A tryptophan lies on a strand of the target, the cold shock-like protein CspA from Alphaproteobacteria, with other aromatic rings nearby and charged loops around them. The binder facing it is a helical miniprotein of 86 residues. All structures and changes in binding described here are computed predictions, with nothing measured at the bench.

Target sequence: MEEQFESTGESPETTVEIHGVVKWFDSVKGYGFLVPDNGAADVLVHSSCLRQFGRDTLEEGATITCEAVQRPKGMQASKILEIDDSTAVQTAPIRPADKNPETAVVPVGDFEVAVVKWFNRARGYGFVTRGDGTPDIFVHMETLRRFGVRELVPGQEVSVRFGEGPKGLMVAEISASDAADEAPEGAH

Starting binder: SEERRREAKELLERRADELGIEVFNLAPMIFSYHEYKEYVENGEASKFVLRELKKLEKKMKRLGLIEFYEEYEDLYEDLMYEFASQ

Computed backbone of the complex, before any changes:
Amino acid sequence: MEEQFESTGESPETTVEIHGVVKWFDSVKGYGFLVPDNGAADVLVHSSCLRQFGRDTLEEGATITCEAVQRPKGMQASKILEIDDSTAVQTAPIRPADKNPETAVVPVGDFEVAVVKWFNRARGYGFVTRGDGTPDIFVHMETLRRFGVRELVPGQEVSVRFGEGPKGLMVAEISASDAADEAPEGAH
Amino acid sequence: SEERRREAKELLERRADELGIEVFNLAPMIFSYHEYKEYVENGEASKFVLRELKKLEKKMKRLGLIEFYEEYEDLYEDLMYEFASQ
């Protein structure tokens, strides 16, 4: 969807300066959101805007100063002014990680190899599989955050411990290589 | 709406009973089908996604779930929320 006029022209002067914190950014889908410090509505950051600043991705918790414009679908960043990664990753004091029934499951066995079926960052969940004929295993975003996994892509190999939750198998612990996920299935 | 979500959840549970499988094994098929179709529609489907989608379509056709998905596609987000939040 395009609003081509005035997207490059600041002549109408409807931009506002936003200072906020990255809520999440999905490098596969090419967008994410900021939470403004002043409590205003979340601001969309598209990868094209980010690339103009010289970045390809954003870390959750990073602090951004940007210009934003009001679009029909909501506020959207038009120009990044500054990114401060020193604030990234460490928003944990507010995270209610100790007792969340939706992500709390007691693992039954040791780590097993599984493959990511898909993971949707906007929705905060996905599934991994151990292969045909086995039940899919649910994975929640909170579990990824707890174990330092920033993203999962279909076909990616992961190591998981899981257990039975109220609605089936759920990942309790997960480990994935963060060292640049080069096509892990290149051997086939 | 909440009433539509409840109706869709009940239909899915009834379908699972009719098929003799657990609803938490049925619902992920529908969710994966939706997600994989989005990868294809966005031009982002890898060989892995295409292979998995083909296998999934075959299974869902045999189980009659394609018609269910097409009827309730507009409630996909609601169905996912209901099953993920329990």

The tryptophan is Trp118, and the neighbouring rings are Tyr125, Phe127 and Phe138. Residues numbered above 100 belong to the target, and lower numbers belong to the binder unless marked otherwise. Each mutant is made from, and compared with, the working design: the best so far, beginning with the starting binder.

Problem: What happens with P28N and E35S in helix 2, plus F48L in helix 3?

Solution: Predicted binding is far weaker, and the edits are dropped. Originally Pro28 rests on Phe127, Glu35 lies against Trp118 and hydrogen-bonds to Asn120, and Phe48 covers Val115, Lys117, Pro154 and Gly155. The mutant has no reliable placement, so its contacts cannot be read. Disturbing these separate patches together may be too much.

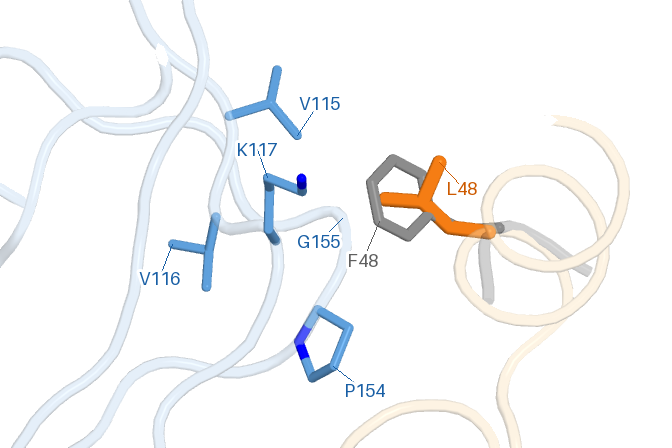
F48L, overlaid on the earlier pose near Val115, Lys117, Pro154 and Gly155, with the old side chain gray, the new one orange and target residues blue. The close-ups each come from a single predicted structure, whose polar contacts are dashed; the description keeps to bonds found in a majority of the models.

Problem: How do F31R in helix 2 and F83R in helix 4 fare?

Solution: Predicted binding hardly changes, so the working design stays. Arg31 lies on Trp118 and Phe127, as the phenylalanine did. Where Phe83 only grazed Lys167, Arg83 forms a salt bridge with Glu102 but brings positive charge near that lysine. The binder shifts and loses some packing elsewhere, so gains and costs may cancel.

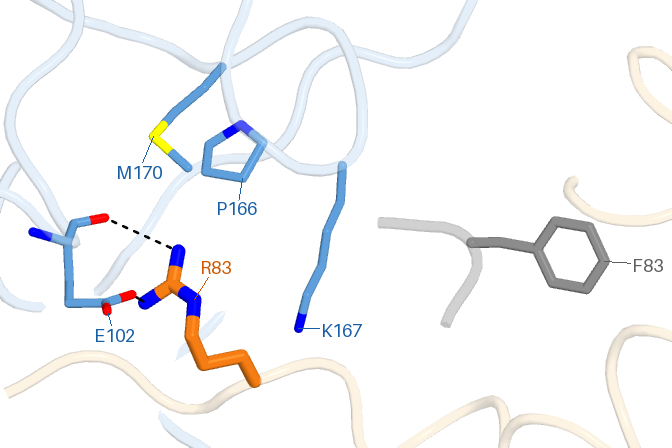
F83R with target Glu102, Pro166, Lys167 and Met170.

Problem: What about F24N in helix 2 with A84V in helix 4?

Solution: Predicted binding is stronger, and this becomes the working design. Asn24 keeps the phenylalanine's contact with Lys167 but loses Gly168. Ala84 touched Tyr125 and Phe138, while Val84 meets Phe127 and Phe138, and the shifted pose brings Tyr76 against Arg123. A larger nonpolar group may suit those rings here, though neither edit is tested alone.

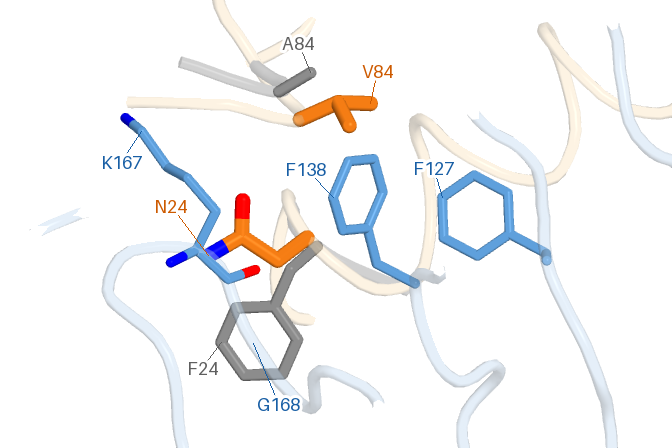
A84V and F24N with target Phe127, Phe138, Lys167 and Gly168.

Problem: What comes of F48L paired with Q86M at the binder's tail?

Solution: The pair weakens predicted binding and is set aside. Phe48 spanned Val115, Pro154 and Gly155, but Leu48 reaches only Gly155. Met86 gives up the glutamine's contact with Lys167. Leucine probably covers the patch less well than a flat ring, although the tail may share the blame.

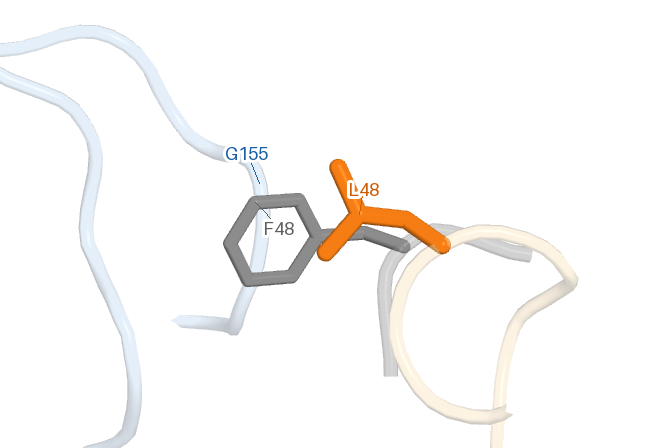
F48L with target Gly155.

Problem: How does helix 2 respond to P28R and E35L?

Solution: Far weaker binding is predicted, so both are discarded. Arg28 still touches Phe127. Leu35 stays on Trp118 but cannot make the glutamate's hydrogen bond to Asn120 or the salt bridge it had by now formed with Arg123. Helix 4 also loses packing as the binder moves. Nonpolar contact alone seems insufficient at position 35.

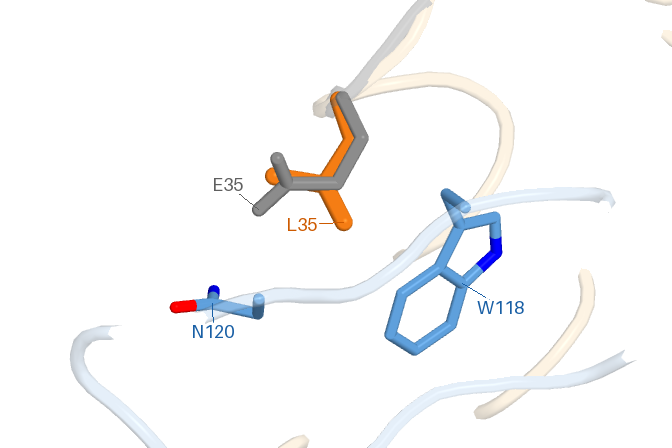
E35L with target Trp118 and Asn120.

Problem: What do N24F in helix 2 and S85A in helix 4 do together?

Solution: They strengthen predicted binding and are carried forward. The restored Phe24 lies on Lys167, as Asn24 did. Ser85 only brushed that lysine, whereas Ala85 packs against Phe138. A methyl group plausibly suits an aromatic neighbour better than a hydroxyl, but the returning ring may contribute too.

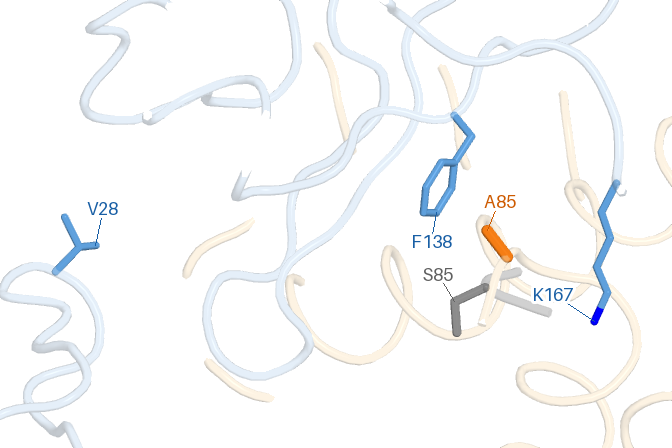
S85A with target Val28, Phe138 and Lys167.

Problem: Where do N25L, Y36T and E38S, all in helix 2, lead?

Solution: To much weaker predicted binding, and none is kept. Asn25 touched Pro135, Glu38 grazed Asn120, and Tyr36 packed on Lys117 and Trp118 while hydrogen-bonding to the Lys117 backbone. No replacement holds a steady contact, and the pose shifts. The tyrosine is probably the largest loss, since threonine is too short to do its job.

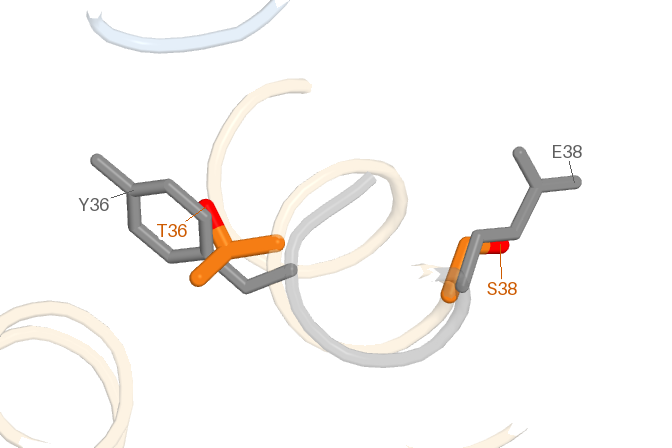
Y36T and E38S, with no target residue close enough to be drawn.

Problem: What is the effect of F48Y in helix 3 with E73K and V84A in helix 4?

Solution: Predicted binding comes out stronger, giving a new working design. Tyr48 covers the same Val115, Pro154 and Gly155 patch as phenylalanine. Position 73 has no steady target contact with either charge. Ala84 retains Phe138 but loses the valine's contact with Tyr125, while Phe31 gains Phe127. These contacts do not readily explain the improvement.

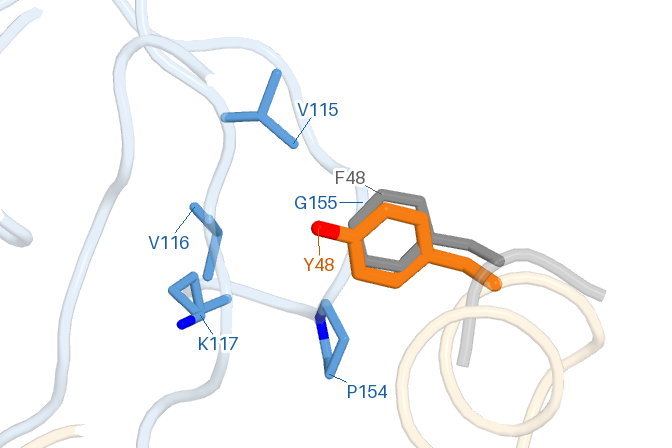
F48Y with target Val115, Val116, Lys117, Pro154 and Gly155.

Problem: What follows from Y39M in helix 2 and Y76F in helix 4?

Solution: Stronger binding is predicted, and both edits join the working design. Met39 takes over the tyrosine's contact with Pro154, while Phe76 lets go of Arg123. The binder resettles: Phe31 moves from Trp118 and Phe127 to Tyr125, Phe24 reaches Gly168, and Lys55 forms a salt bridge with Asp132. The benefit may lie in this new seating.

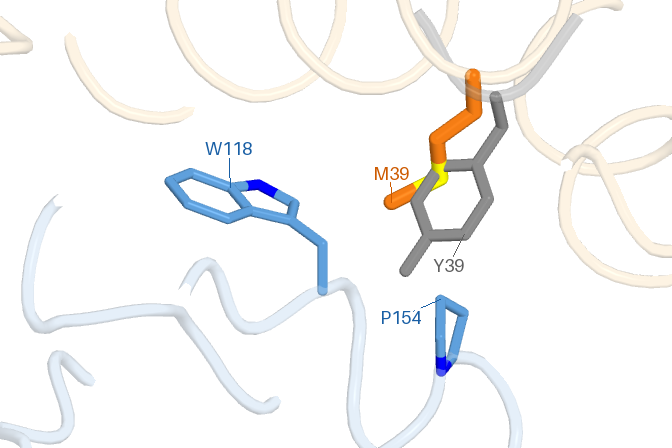
Y39M with target Trp118 and Pro154.

Problem: How do E35S and M39F play out in helix 2?

Solution: Predicted binding becomes far weaker, and the mutant is dropped. Phe39 still meets Pro154. Ser35 touches Trp118 but loses the glutamate's links to Asn120 and Arg123. Short and uncharged, serine is the likelier cause, especially as earlier designs accommodated a ring at position 39.

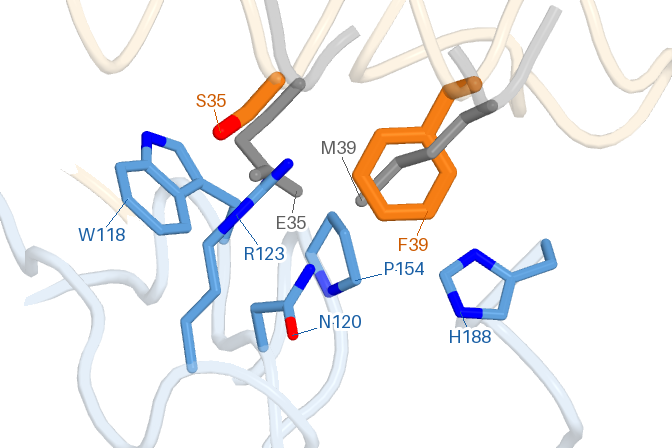
E35S and M39F with target Trp118, Asn120, Arg123 and Pro154.

Problem: What if S32E in helix 2 accompanies F83L in helix 4?

Solution: This mutant is predicted to bind much more weakly and is not kept. Glu32 trades serine's hydrogen bonds to Lys117 and Trp118 for a salt bridge and packing. Phe83 had come to lie against Tyr125, Phe138 and Lys167, with a backbone hydrogen bond to the lysine, and Leu83 holds none of these. The new charge pair apparently cannot offset the losses.

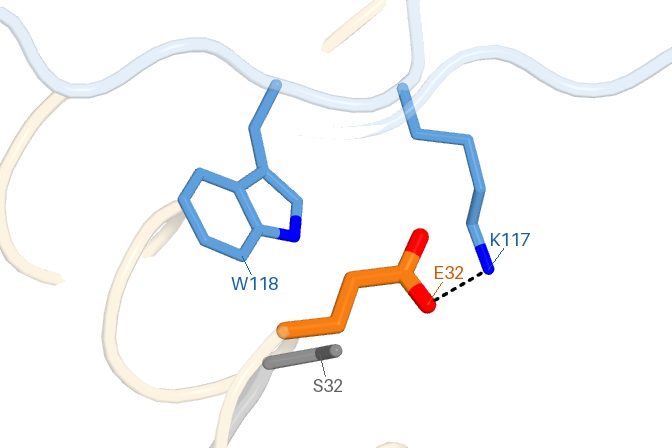
S32E with target Lys117 and Trp118.

Problem: What results from Y48F in helix 3 and F83E in helix 4?

Solution: Weaker predicted binding, so the working design stands. Phe48 keeps the tyrosine's packing partners. Glu83 retains Tyr125 but loses Phe138 and Lys167, despite a charge that might attract the lysine. The contacts point toward position 83, though the missing hydroxyl at 48 could also matter.

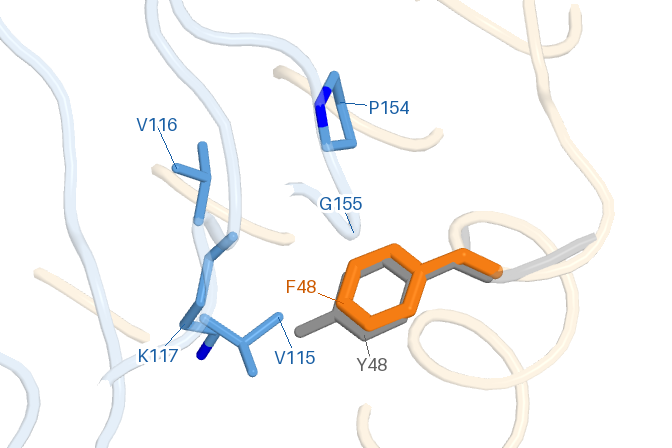
Y48F with target Val115, Val116, Lys117, Pro154 and Gly155.

Problem: How do P28Y and E35N affect helix 2?

Solution: They leave predicted binding far weaker and are discarded. Tyr28 keeps the proline's contact with Phe127 but loses Asp136. Asn35 still touches Trp118 and hydrogen-bonds to Asn120, yet has no charge to pair with Arg123. Phe24 leaves Lys167 and Gly168 as the pose shifts. Added bulk, lost charge or both could be responsible.

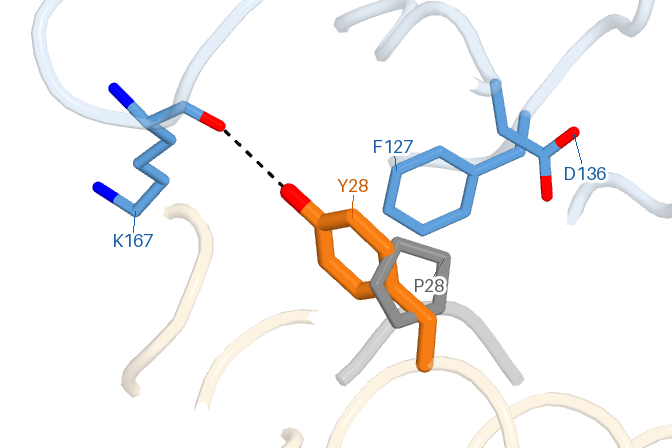
P28Y with target Phe127, Asp136 and Lys167.

Problem: What about E44R in a loop and E77Q in helix 4?

Solution: Predicted binding is about the same, and neither is adopted. Position 44 makes no steady target contact before or after. Gln77 loses the glutamate's salt bridge with Arg123, while Phe31 regains Trp118. That bridge looks dispensable, perhaps because Glu35 also pairs with the arginine.

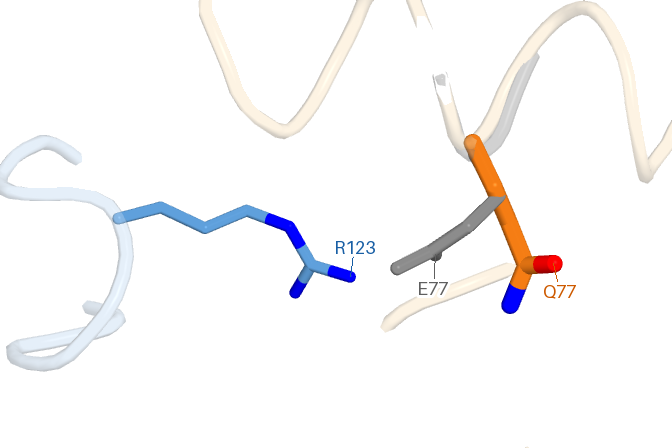
E77Q with target Arg123.

Problem: What do Y36W in helix 2 and F83W in helix 4 bring?

Solution: There is little change in predicted binding, so the working design remains. Trp36 reproduces the tyrosine's packing on Lys117 and Trp118 and its bond to the Lys117 backbone. Trp83 likewise preserves the contacts with Tyr125, Phe138 and Lys167. Both sites appear to accept a larger ring without rewarding it.

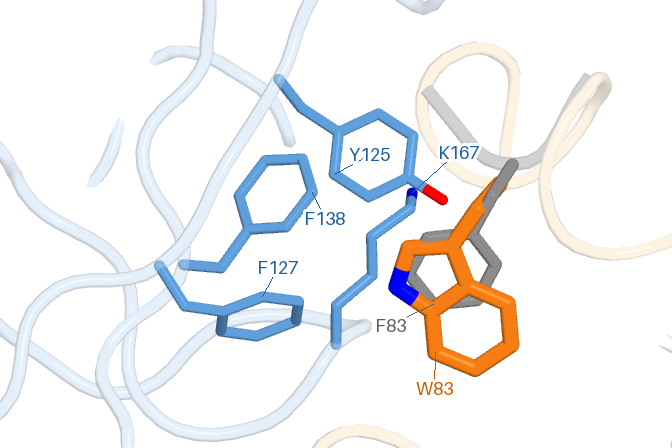
F83W with target Tyr125, Phe127, Phe138 and Lys167.

Problem: How does Y48A in helix 3 combine with E77Y in helix 4?

Solution: Predicted binding is far weaker, and both edits are dropped. The binder adopts a different pose. Position 48 leaves Val115, Pro154 and Gly155 and merely skims target Arg51, while position 77 exchanges Arg123 for target Arg71. Since the Glu77 bridge seemed expendable, losing the ring at 48 is the likelier cause, though the new tyrosine may interfere too.

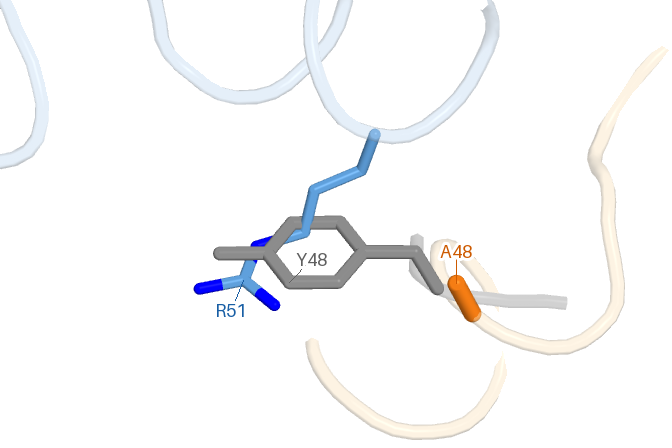
Y48A with target Arg51.

Problem: What happens with E35D in helix 2 plus F83L and A84R in helix 4?

Solution: The prediction is for much weaker binding, and the mutant is set aside. Asp35 keeps the glutamate's contacts, salt bridge included. Leu83 holds only Tyr125. Arg84 abandons alanine's packing on Tyr125 and backbone hydrogen bond to His140, reaching target Phe33, Ala122 and Arg123 instead. The disruption seems centred on helix 4, though the shorter acid is not cleared.

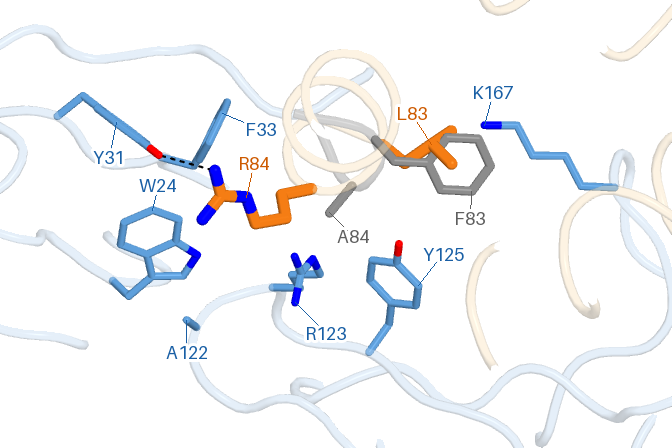
A84R and F83L with target Phe33, Ala122, Arg123, Tyr125 and Lys167.

The best design overall is the one reached with Y39M and Y76F, which also carries F48Y, E73K and S85A. Its predicted binding is far stronger than the starting binder's, and its interface is modelled with confidence.

Final binder: SEERRREAKELLERRADELGIEVFNLAPMIFSYHEYKEMVENGEASKYVLRELKKLEKKMKRLGLIEFYEEYKDLFEDLMYEFAAQ

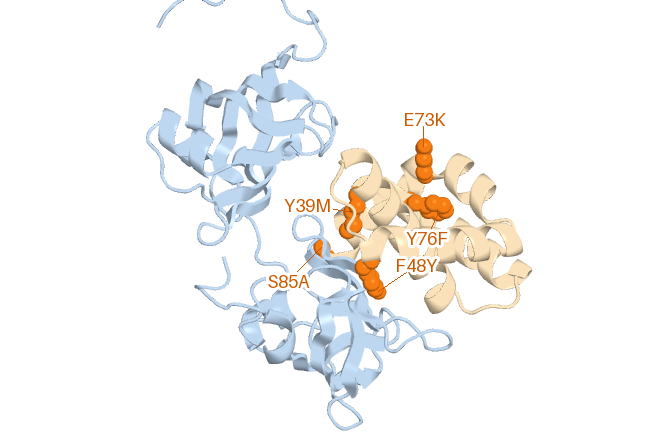
The final complex, with the target pale blue, the binder pale orange and side chains that differ from the start as orange spheres.

So what does this target want? Edits always came in groups, but the predictions favor a consistent pattern. Around Trp118, they favor glutamate at binder position 35 to reach Asn120 and Arg123, serine at 32, and tyrosine or tryptophan at 36 to pack and hydrogen-bond along Lys117. Position 48 is best served by a ring over Val115, Pro154 and Gly155, with methionine at 39 also touching Pro154. At the other end, the favored arrangement has Phe24 on the Lys167 loop, Pro28 on Phe127, a ring at 83 against Tyr125 and Phe138, and small nonpolar residues at 84 and 85.

The predictions argue against removing the acid at 35, shrinking the rings at 36 or 48, replacing Pro28, or putting leucine or glutamate at 83 or arginine at 84. Extra salt bridges bring no evident predicted gain here, so preserving the aromatic packing and the polar links of Glu35 comes first.